# Mutating a minibinder against a HEPN domain-containing protein

The target was a HEPN domain-containing protein from Acidianus.

Target sequence: MMLIRTSAEIYLEEADEFLNKGDLVDACEKYYKAARESIILLAYKYNIHGDNIEDIVTKLAEILGDNIISYWAGASLLYTARKELDAELIKMYRQDVVELVNLANEKFNS

Starting binder sequence: MLEATKDHLLGFVDIVLKKAYQQFNEASQNTDSENTRIYSEGIKEAYEVQELIKNDEIDFFSAFDLLDKILKIIE

Structure prediction before any mutation:
Amino acid sequence: MMLIRTSAEIYLEEADEFLNKGDLVDACEKYYKAARESIILLAYKYNIHGDNIEDIVTKLAEILGDNIISYWAGASLLYTARKELDAELIKMYRQDVVELVNLANEKFNS
Amino acid sequence: MLEATKDHLLGFVDIVLKKAYQQFNEASQNTDSENTRIYSEGIKEAYEVQELIKNDEIDFFSAFDLLDKILKIIE
Repeated sequence: MMLIRTSAEIYLEEADEFLNKGDLVDACEKYYKAARESIILLAYKYNIHGDNIEDIVTKLAEILGDNIISYWAGASLLYTARKELDAELIKMYRQDVVELVNLANEKFNS
Repeated sequence: MLEATKDHLLGFVDIVLKKAYQQFNEASQNTDSENTRIYSEGIKEAYEVQELIKNDEIDFFSAFDLLDKILKIIE
């Protein structure tokens, strides 16, 4: 059976391409999209419903641990502060997005 | 709140303050008294949120929302 790549993985790869080209704002936007997609995949897996993504993240943290909120914090910061971040800071917060994408891939394929 | 989550919020405060001081200094140099007042208020508000974060008196989503609103006013 071929392993199916998630949309979150595709967005993460696209974000990395933007970062490598120095397109910092576009990279931040794609990193956030990867993180948001990861949350949606996890919500689907655990049958989580919410009025907004913050509600969903809160419920996921109750199941998967409070590190979810920390990862979401980094992803959210990338988006909201995207015009103010340099590449070094983006790479630091990128790691939170990677954790979300990997977690979603792990749970989606299990 | 996890220490890592608190660290992210305090990092966000630092980003907001850096931008607010840049905008304040530029407006002041241009004798733009209306924007100088707005940016000064943004600086004050960012420090108030910082204090709430340090004292564990605000949750993550509330703090983040306030900081996002400040950043949008000063950008």

Every structure and every statement about binding here came from computational prediction, and none from measurement.

## Mutant 1: F60I, F61L and F64T

The first mutant replaced three phenylalanines on the binder's helix 3. F60 had rested against the target's I69 and A73, F61 against E54 and V57, and F64 against S76, L77 and T80.

Predicted binding fell far below that of the starting design, which remained the incumbent, the best design so far. The mutant could not be placed reliably on the target. Trading three broad rings for smaller side chains probably removed too much nonpolar surface, though the loss could not be assigned to any one mutation.

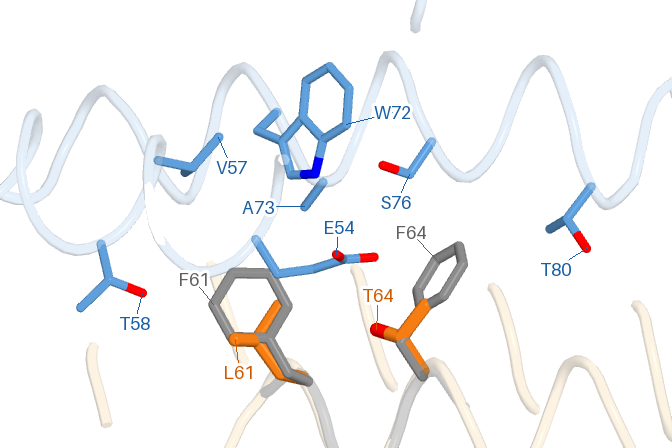
F64T and F61L overlaid on the earlier design's pose near the target's E54, V57, S76 and T80, with old side chains in gray, new ones in orange and target residues in blue. In every panel, a dashed line is a polar contact in that particular model; some don't hold up in repeat predictions, and the text doesn't count them.

## Mutant 2: A4S, I15Y and F64T

On the binder's helix 1, A4 had only grazed the target's S70, while I15 had leaned on A81 and E84. On helix 3, F64 had covered the target's S76, L77 and T80.

The predicted interface was far poorer than the incumbent's, and the mutations were dropped. No dependable binding arrangement emerged. Tyrosine may have crowded position 15, or threonine may have left a gap at 64. The effect of A4S could not be read in this company.

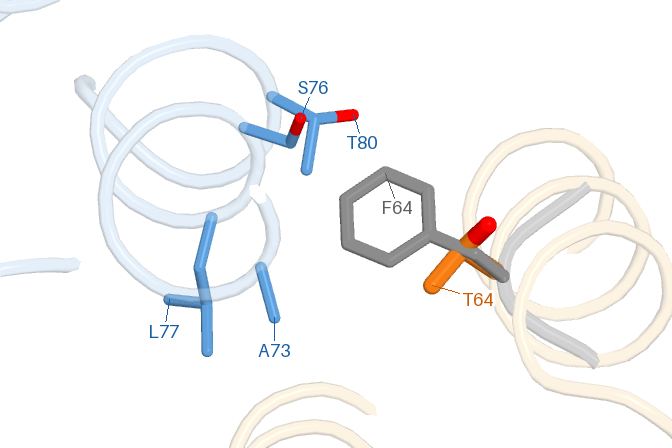
F64T overlaid on the earlier design's pose, beside the target's A73, S76, L77 and T80.

## Mutant 3: D65G

The binder's D65, on helix 3, had made no lasting contact with the target.

On evaluation, this mutant was predicted to bind more strongly and became the incumbent, carrying D65G forward. G65 made no steady contact either, so the contacts did not explain the gain. Removing a negative charge may have helped, but that was conjecture, and glycine usually makes a helix less stable.

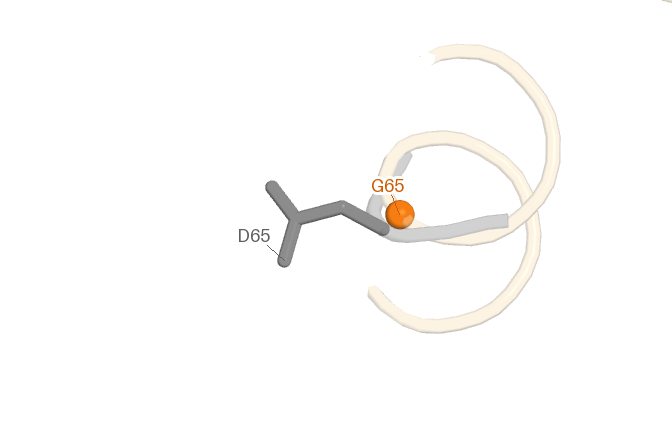
D65G on the binder, with no target residue close enough to be drawn.

## Mutant 4: I15V, F64A and L71H

In the new incumbent, I15 on helix 1 had touched the target's E84. On helix 3, F64 had lain across the target's S76, L77 and T80, and L71 had met T80.

Together these mutations strongly disfavored binding in the prediction, and none was kept. The mutant's position on the target was uncertain. Valine and alanine both removed carbon atoms, and histidine made a nonpolar position more polar, so the combination plausibly thinned the hydrophobic contact between the proteins.

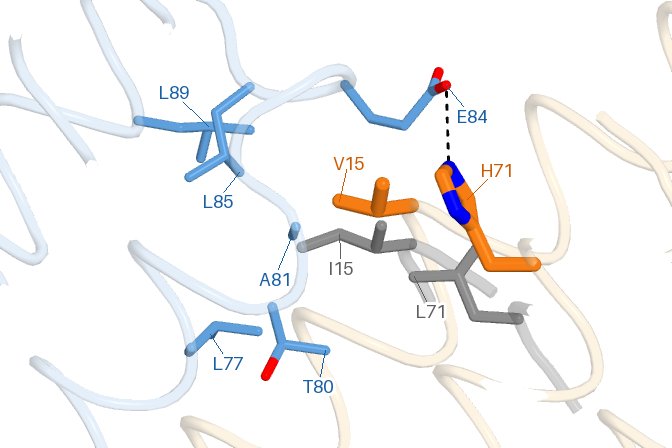
I15V and L71H near the target's L77, T80, A81, E84 and L85.

## Mutant 5: F64L

Here the binder's F64, in contact with the target's S76, L77 and T80, was changed alone. Leucine is also nonpolar, but smaller and branched.

With F64L, the binder was expected to hold the target far less avidly, and the incumbent stood. L64 reached only T80. Near the binder's N-terminus, L2 and T5 picked up the target's I69, and T5 also met S70. Meanwhile L2 lost the target's N67, and the binder's F60 lost I69.

This single mutation suggested that hydrophobicity alone was insufficient at position 64. The flat ring probably spanned a stretch of target helix that leucine could not cover.

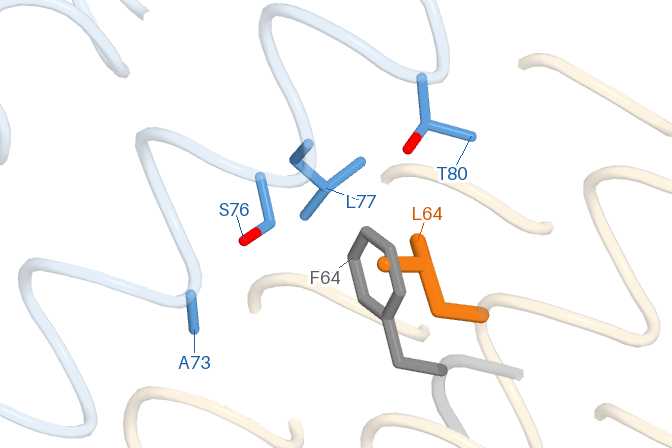
F64L beside the target's A73, S76, L77 and T80.

## Mutant 6: F12E, F60V and F64Y

The binder's F12, on helix 1, had shared the target's L77 and T80 with F64, which also touched S76. F60, on helix 3, had sat against the target's I69 and A73.

Computed binding went down sharply, so the incumbent was retained. The modelling gave no trustworthy complex. Glutamate would have brought a charge against the target's nonpolar L77, valine offered less surface at 60, and tyrosine added a hydroxyl at 64. Any of these could have contributed.

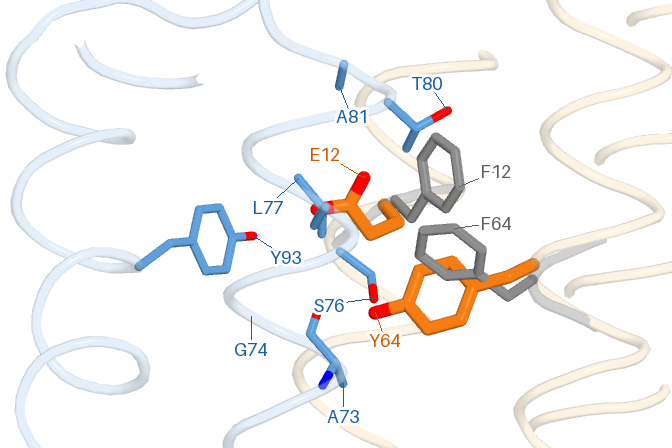
F64Y and F12E overlaid on the earlier design's pose, near the target's A73, S76, L77, T80 and Y93.

## Mutant 7: G42A and D68E

The binder's G42 lay on helix 2, without steady target contact. D68, on helix 3, had only brushed the target's T80 in the incumbent.

The modelled interface was better than the incumbent's, and both mutations joined D65G in the new incumbent. E68 now lay against T80, while A42 stayed off the interface. Glutamate's extra methylene probably supplied reach without changing the charge. Both replacements also favor helices more than the residues they displaced, so either or both could have produced the gain.

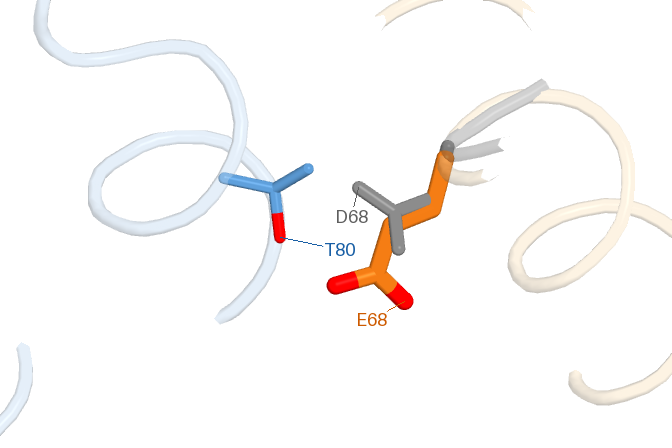
D68E beside the target's T80.

## Mutant 8: F60Y and F64R

Both mutations fell on the binder's helix 3, where F60 had contacted the target's I69 and A73, and F64 had contacted S76, L77 and T80.

This binder was predicted to bind much more weakly than the incumbent and was set aside. It found no well-defined placement on the target. Both mutations added polar groups where plain rings had met uncharged surface. Burying arginine's charge seemed especially costly, although the pair did not isolate that effect.

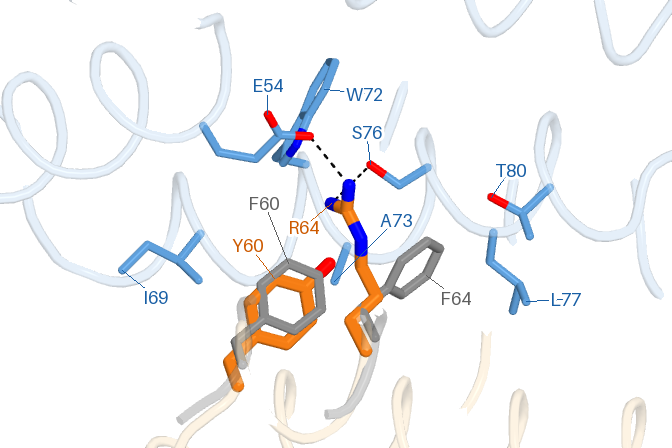
F64R and F60Y near the target's I69, W72, A73, S76, L77 and T80.

## Mutant 9: L71Y

The binder's L71, toward the end of helix 3, had nestled against the target's T80 and A81.

L71Y had a roughly neutral influence on predicted binding, so the incumbent kept its leucine. Y71 instead lay against the target's E84 and formed a hydrogen bond with it, while the binder's I15 gained contact with A81. The new interactions apparently balanced those given up. An added hydrogen bond need not improve an interface when it comes at the expense of existing packing.

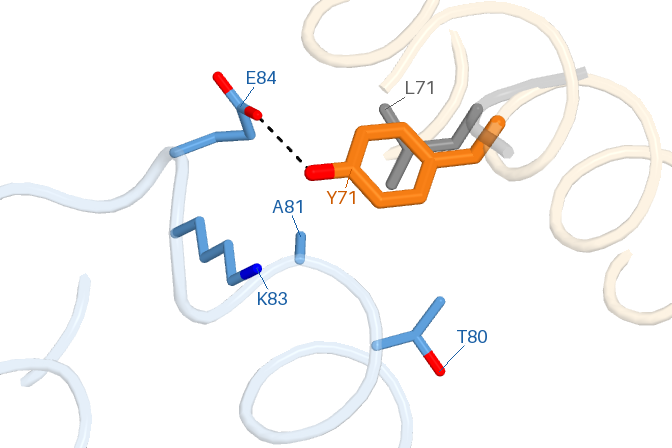
L71Y near the target's T80, A81, K83 and E84.

## Mutant 10: K19E and F64L

The binder's K19, on helix 1, had rested against the target's E84 and formed a salt bridge with it. F64 had again covered the target's S76, L77 and T80.

With this pair, the binder was expected to grip the target far less tightly, and neither mutation was retained. No credible bound arrangement was obtained. Reversing the charge at 19 would replace attraction to E84 with repulsion. However, F64L alone had already caused a large predicted loss, so the cost of K19E remained unknown.

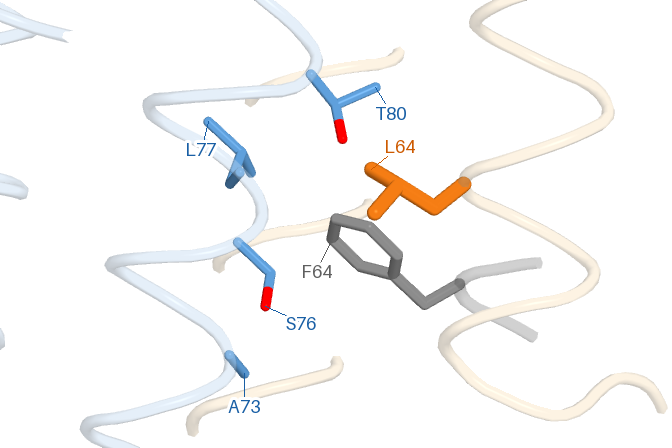
F64L with the target's A73, S76, L77 and T80.

## Mutant 11: A4S, F12M and E75Q

On the binder's helix 1, A4 had made only glancing contact with the target's S70, and F12 had pressed against L77 and T80. The binder's C-terminal E75, beyond helix 3, had no steady partner on the target.

Predicted binding went up, and all three mutations passed into the new incumbent. S4 formed a hydrogen bond with the target's S70, and Q75 formed one with E84. M12 kept L77 and T80 and also reached A81. The binder's unchanged I15 gained contacts with the target's L77, A81 and L85.

Flexible methionine may have let helix 1 settle more closely. Serine supplied a hydroxyl, and glutamine replaced a negative charge with a hydrogen-bond donor suited to E84. The gain belonged to the set, since none was tested alone.

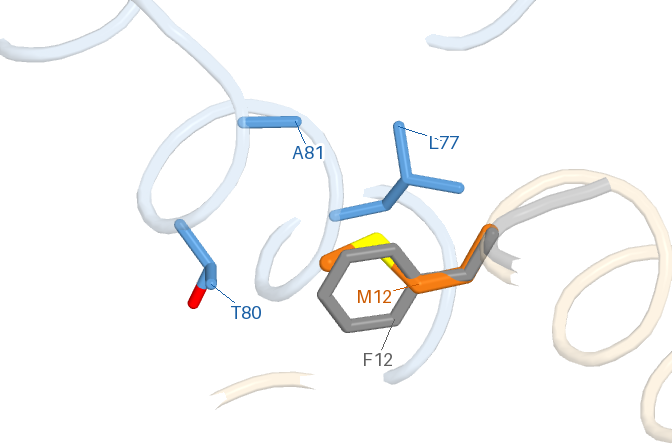
F12M against the target's L77, T80 and A81.

## Mutant 12: I15M

The binder's I15, on helix 1, was now surrounded by the target's L77, A81, E84 and L85.

The predicted interface with I15M was far worse than the incumbent's, so isoleucine stayed. The mutant could not be docked with any certainty. Since methionine is also nonpolar and similar in volume, shape was the likely issue: compact, branched isoleucine may have filled this site in a way that a long, flexible chain could not.

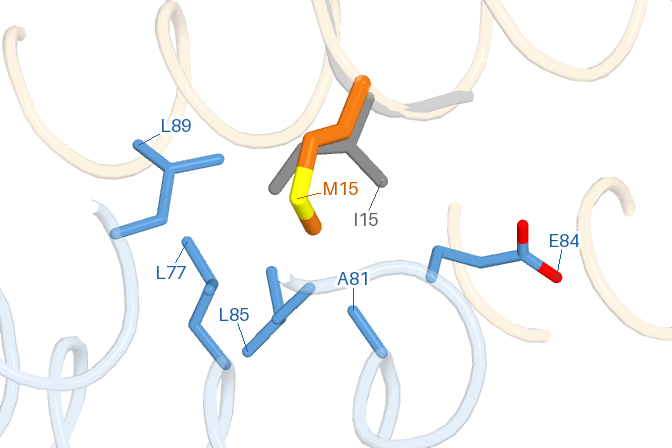
I15M overlaid on the earlier design's pose, among the target's L77, A81, E84 and L85.

## Mutant 13: M12V and F64L

The binder's M12 had touched the target's L77, T80 and A81 from helix 1, while F64 had touched S76, L77 and T80 from helix 3.

This mutant was computed to bind much more weakly, leaving the incumbent in place. Its placement on the target was unresolved. Shortening both side chains probably left L77 and T80 poorly covered, but F64L's own large effect prevented a separate verdict on valine.

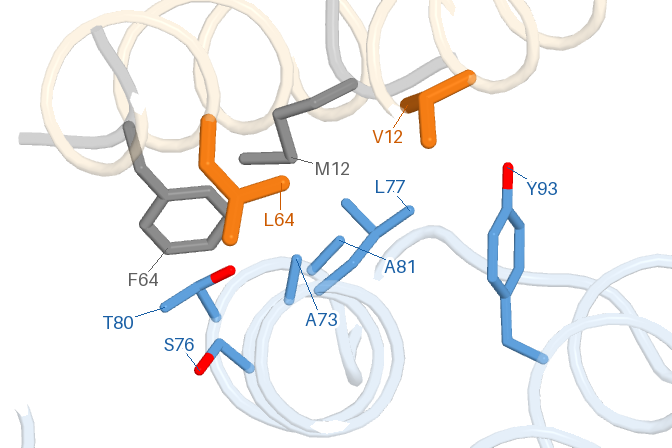
F64L and M12V near the target's S76, L77, T80 and A81.

## Mutant 14: F64L

F64L was tested alone again, this time in the incumbent carrying M12. The binder's F64 had still spanned the target's S76, L77 and T80.

The mutation heavily disfavored modelled binding and was discarded. L64 kept only S76. On the binder's helix 1, M12 lost the target's A81, and I15 lost L77 and L85. Leucine had thus covered only part of the site in both backgrounds, and the wider losses suggested that the ring also helped seat the neighboring helix.

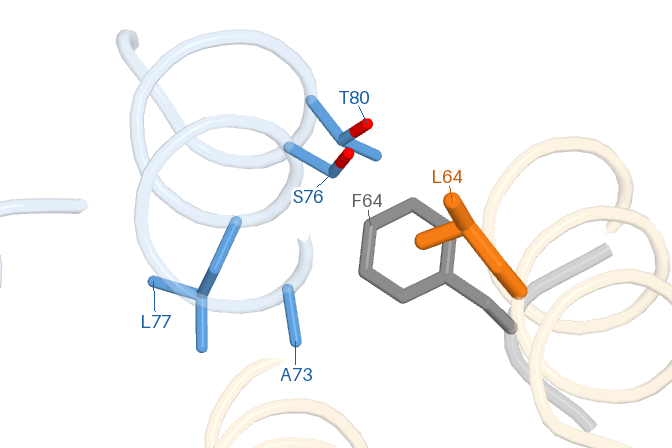
F64L next to the target's A73, S76, L77 and T80.

## Mutant 15: L2Y, I15V and F61Y

The binder's L2, in the N-terminal loop, had touched the target's D66 and N67. I15 on helix 1 had met L77, A81, E84 and L85, and F61 on helix 3 had met E54, V57 and W72.

With these mutations, the binder was predicted to hold the target far less well, and the incumbent was unchanged. No convincing complex emerged. Valine may have underfilled position 15, consistent with a need for isoleucine's shape, but either tyrosine could also have interfered.

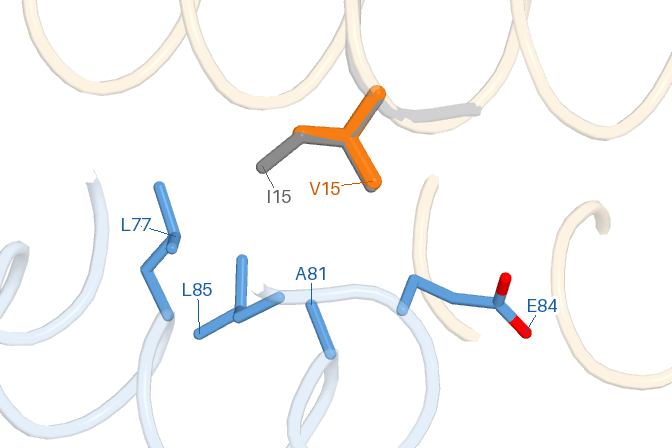
I15V overlaid on the earlier design's pose, near the target's L77, A81, E84 and L85.

## Mutant 16: F64W

This mutant put a larger aromatic side chain in place of the binder's F64, which had lain over the target's S76, L77 and T80.

Predicted binding dropped steeply, and phenylalanine was kept. Yet W64 preserved those contacts and added a hydrogen bond to T80. The binder's T5 also gained a hydrogen bond to the backbone of the target's S70, while L71 lost contact with A81. These changes did not readily explain so large a fall. The bulkier ring may have disturbed the seating of helix 3, which would fit a site sensitive to both size and shape.

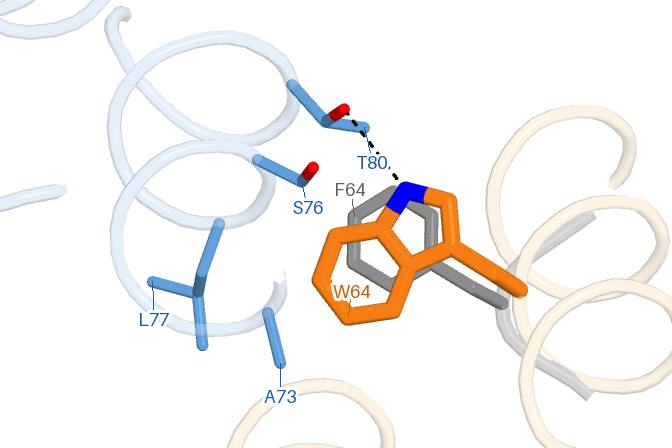
F64W against the target's A73, S76, L77 and T80.

## The overall best design

The best design was mutant 11, which carried A4S, F12M, G42A, D65G, D68E and E75Q. It was predicted to bind far better than the starting design, and its interface was modelled with confidence.

Final binder sequence: MLESTKDHLLGMVDIVLKKAYQQFNEASQNTDSENTRIYSEAIKEAYEVQELIKNDEIDFFSAFGLLEKILKIIQ

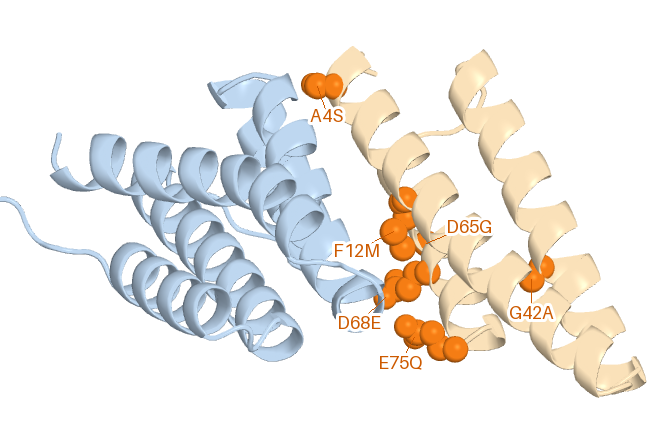
The whole final complex, with the target in pale blue, the binder in pale orange and side chains that differ from the start as orange spheres.

## What this target wants from a binder

The predictions favored a closely fitted nonpolar center on binder helices 1 and 3, covering the target from S76 to L85. The clearest preferences were for phenylalanine at binder position 64, where leucine and tryptophan each caused large predicted losses, and isoleucine at 15, where methionine did. Methionine or phenylalanine served at 12, and leucine or tyrosine at 71.

The favored designs also kept F60 against the target's I69 and A73, F61 against E54, V57 and W72, and L2 against D66 and N67. These were changed only in combinations, so their individual importance was less certain. The binder's H8, never mutated, touched the target's A73 and Y93 and formed hydrogen bonds with D96 and the backbone of S70.

Around that center, the predictions favored a design with a small hydroxyl at binder position 4 for the target's S70, and glutamate at 68 to reach T80. The target's E84 was partnered by a positive charge at 19 and a neutral hydrogen-bond donor at 75. Glycine at 65 was favored without touching the target, and alanine at 42 came only as part of a pair.

The predictions argued against resizing F64 or reshaping I15 and, less directly, against putting charges on the nonpolar center or a negative charge opposite the target's E84. They favored preserving the central fit while refining the edges.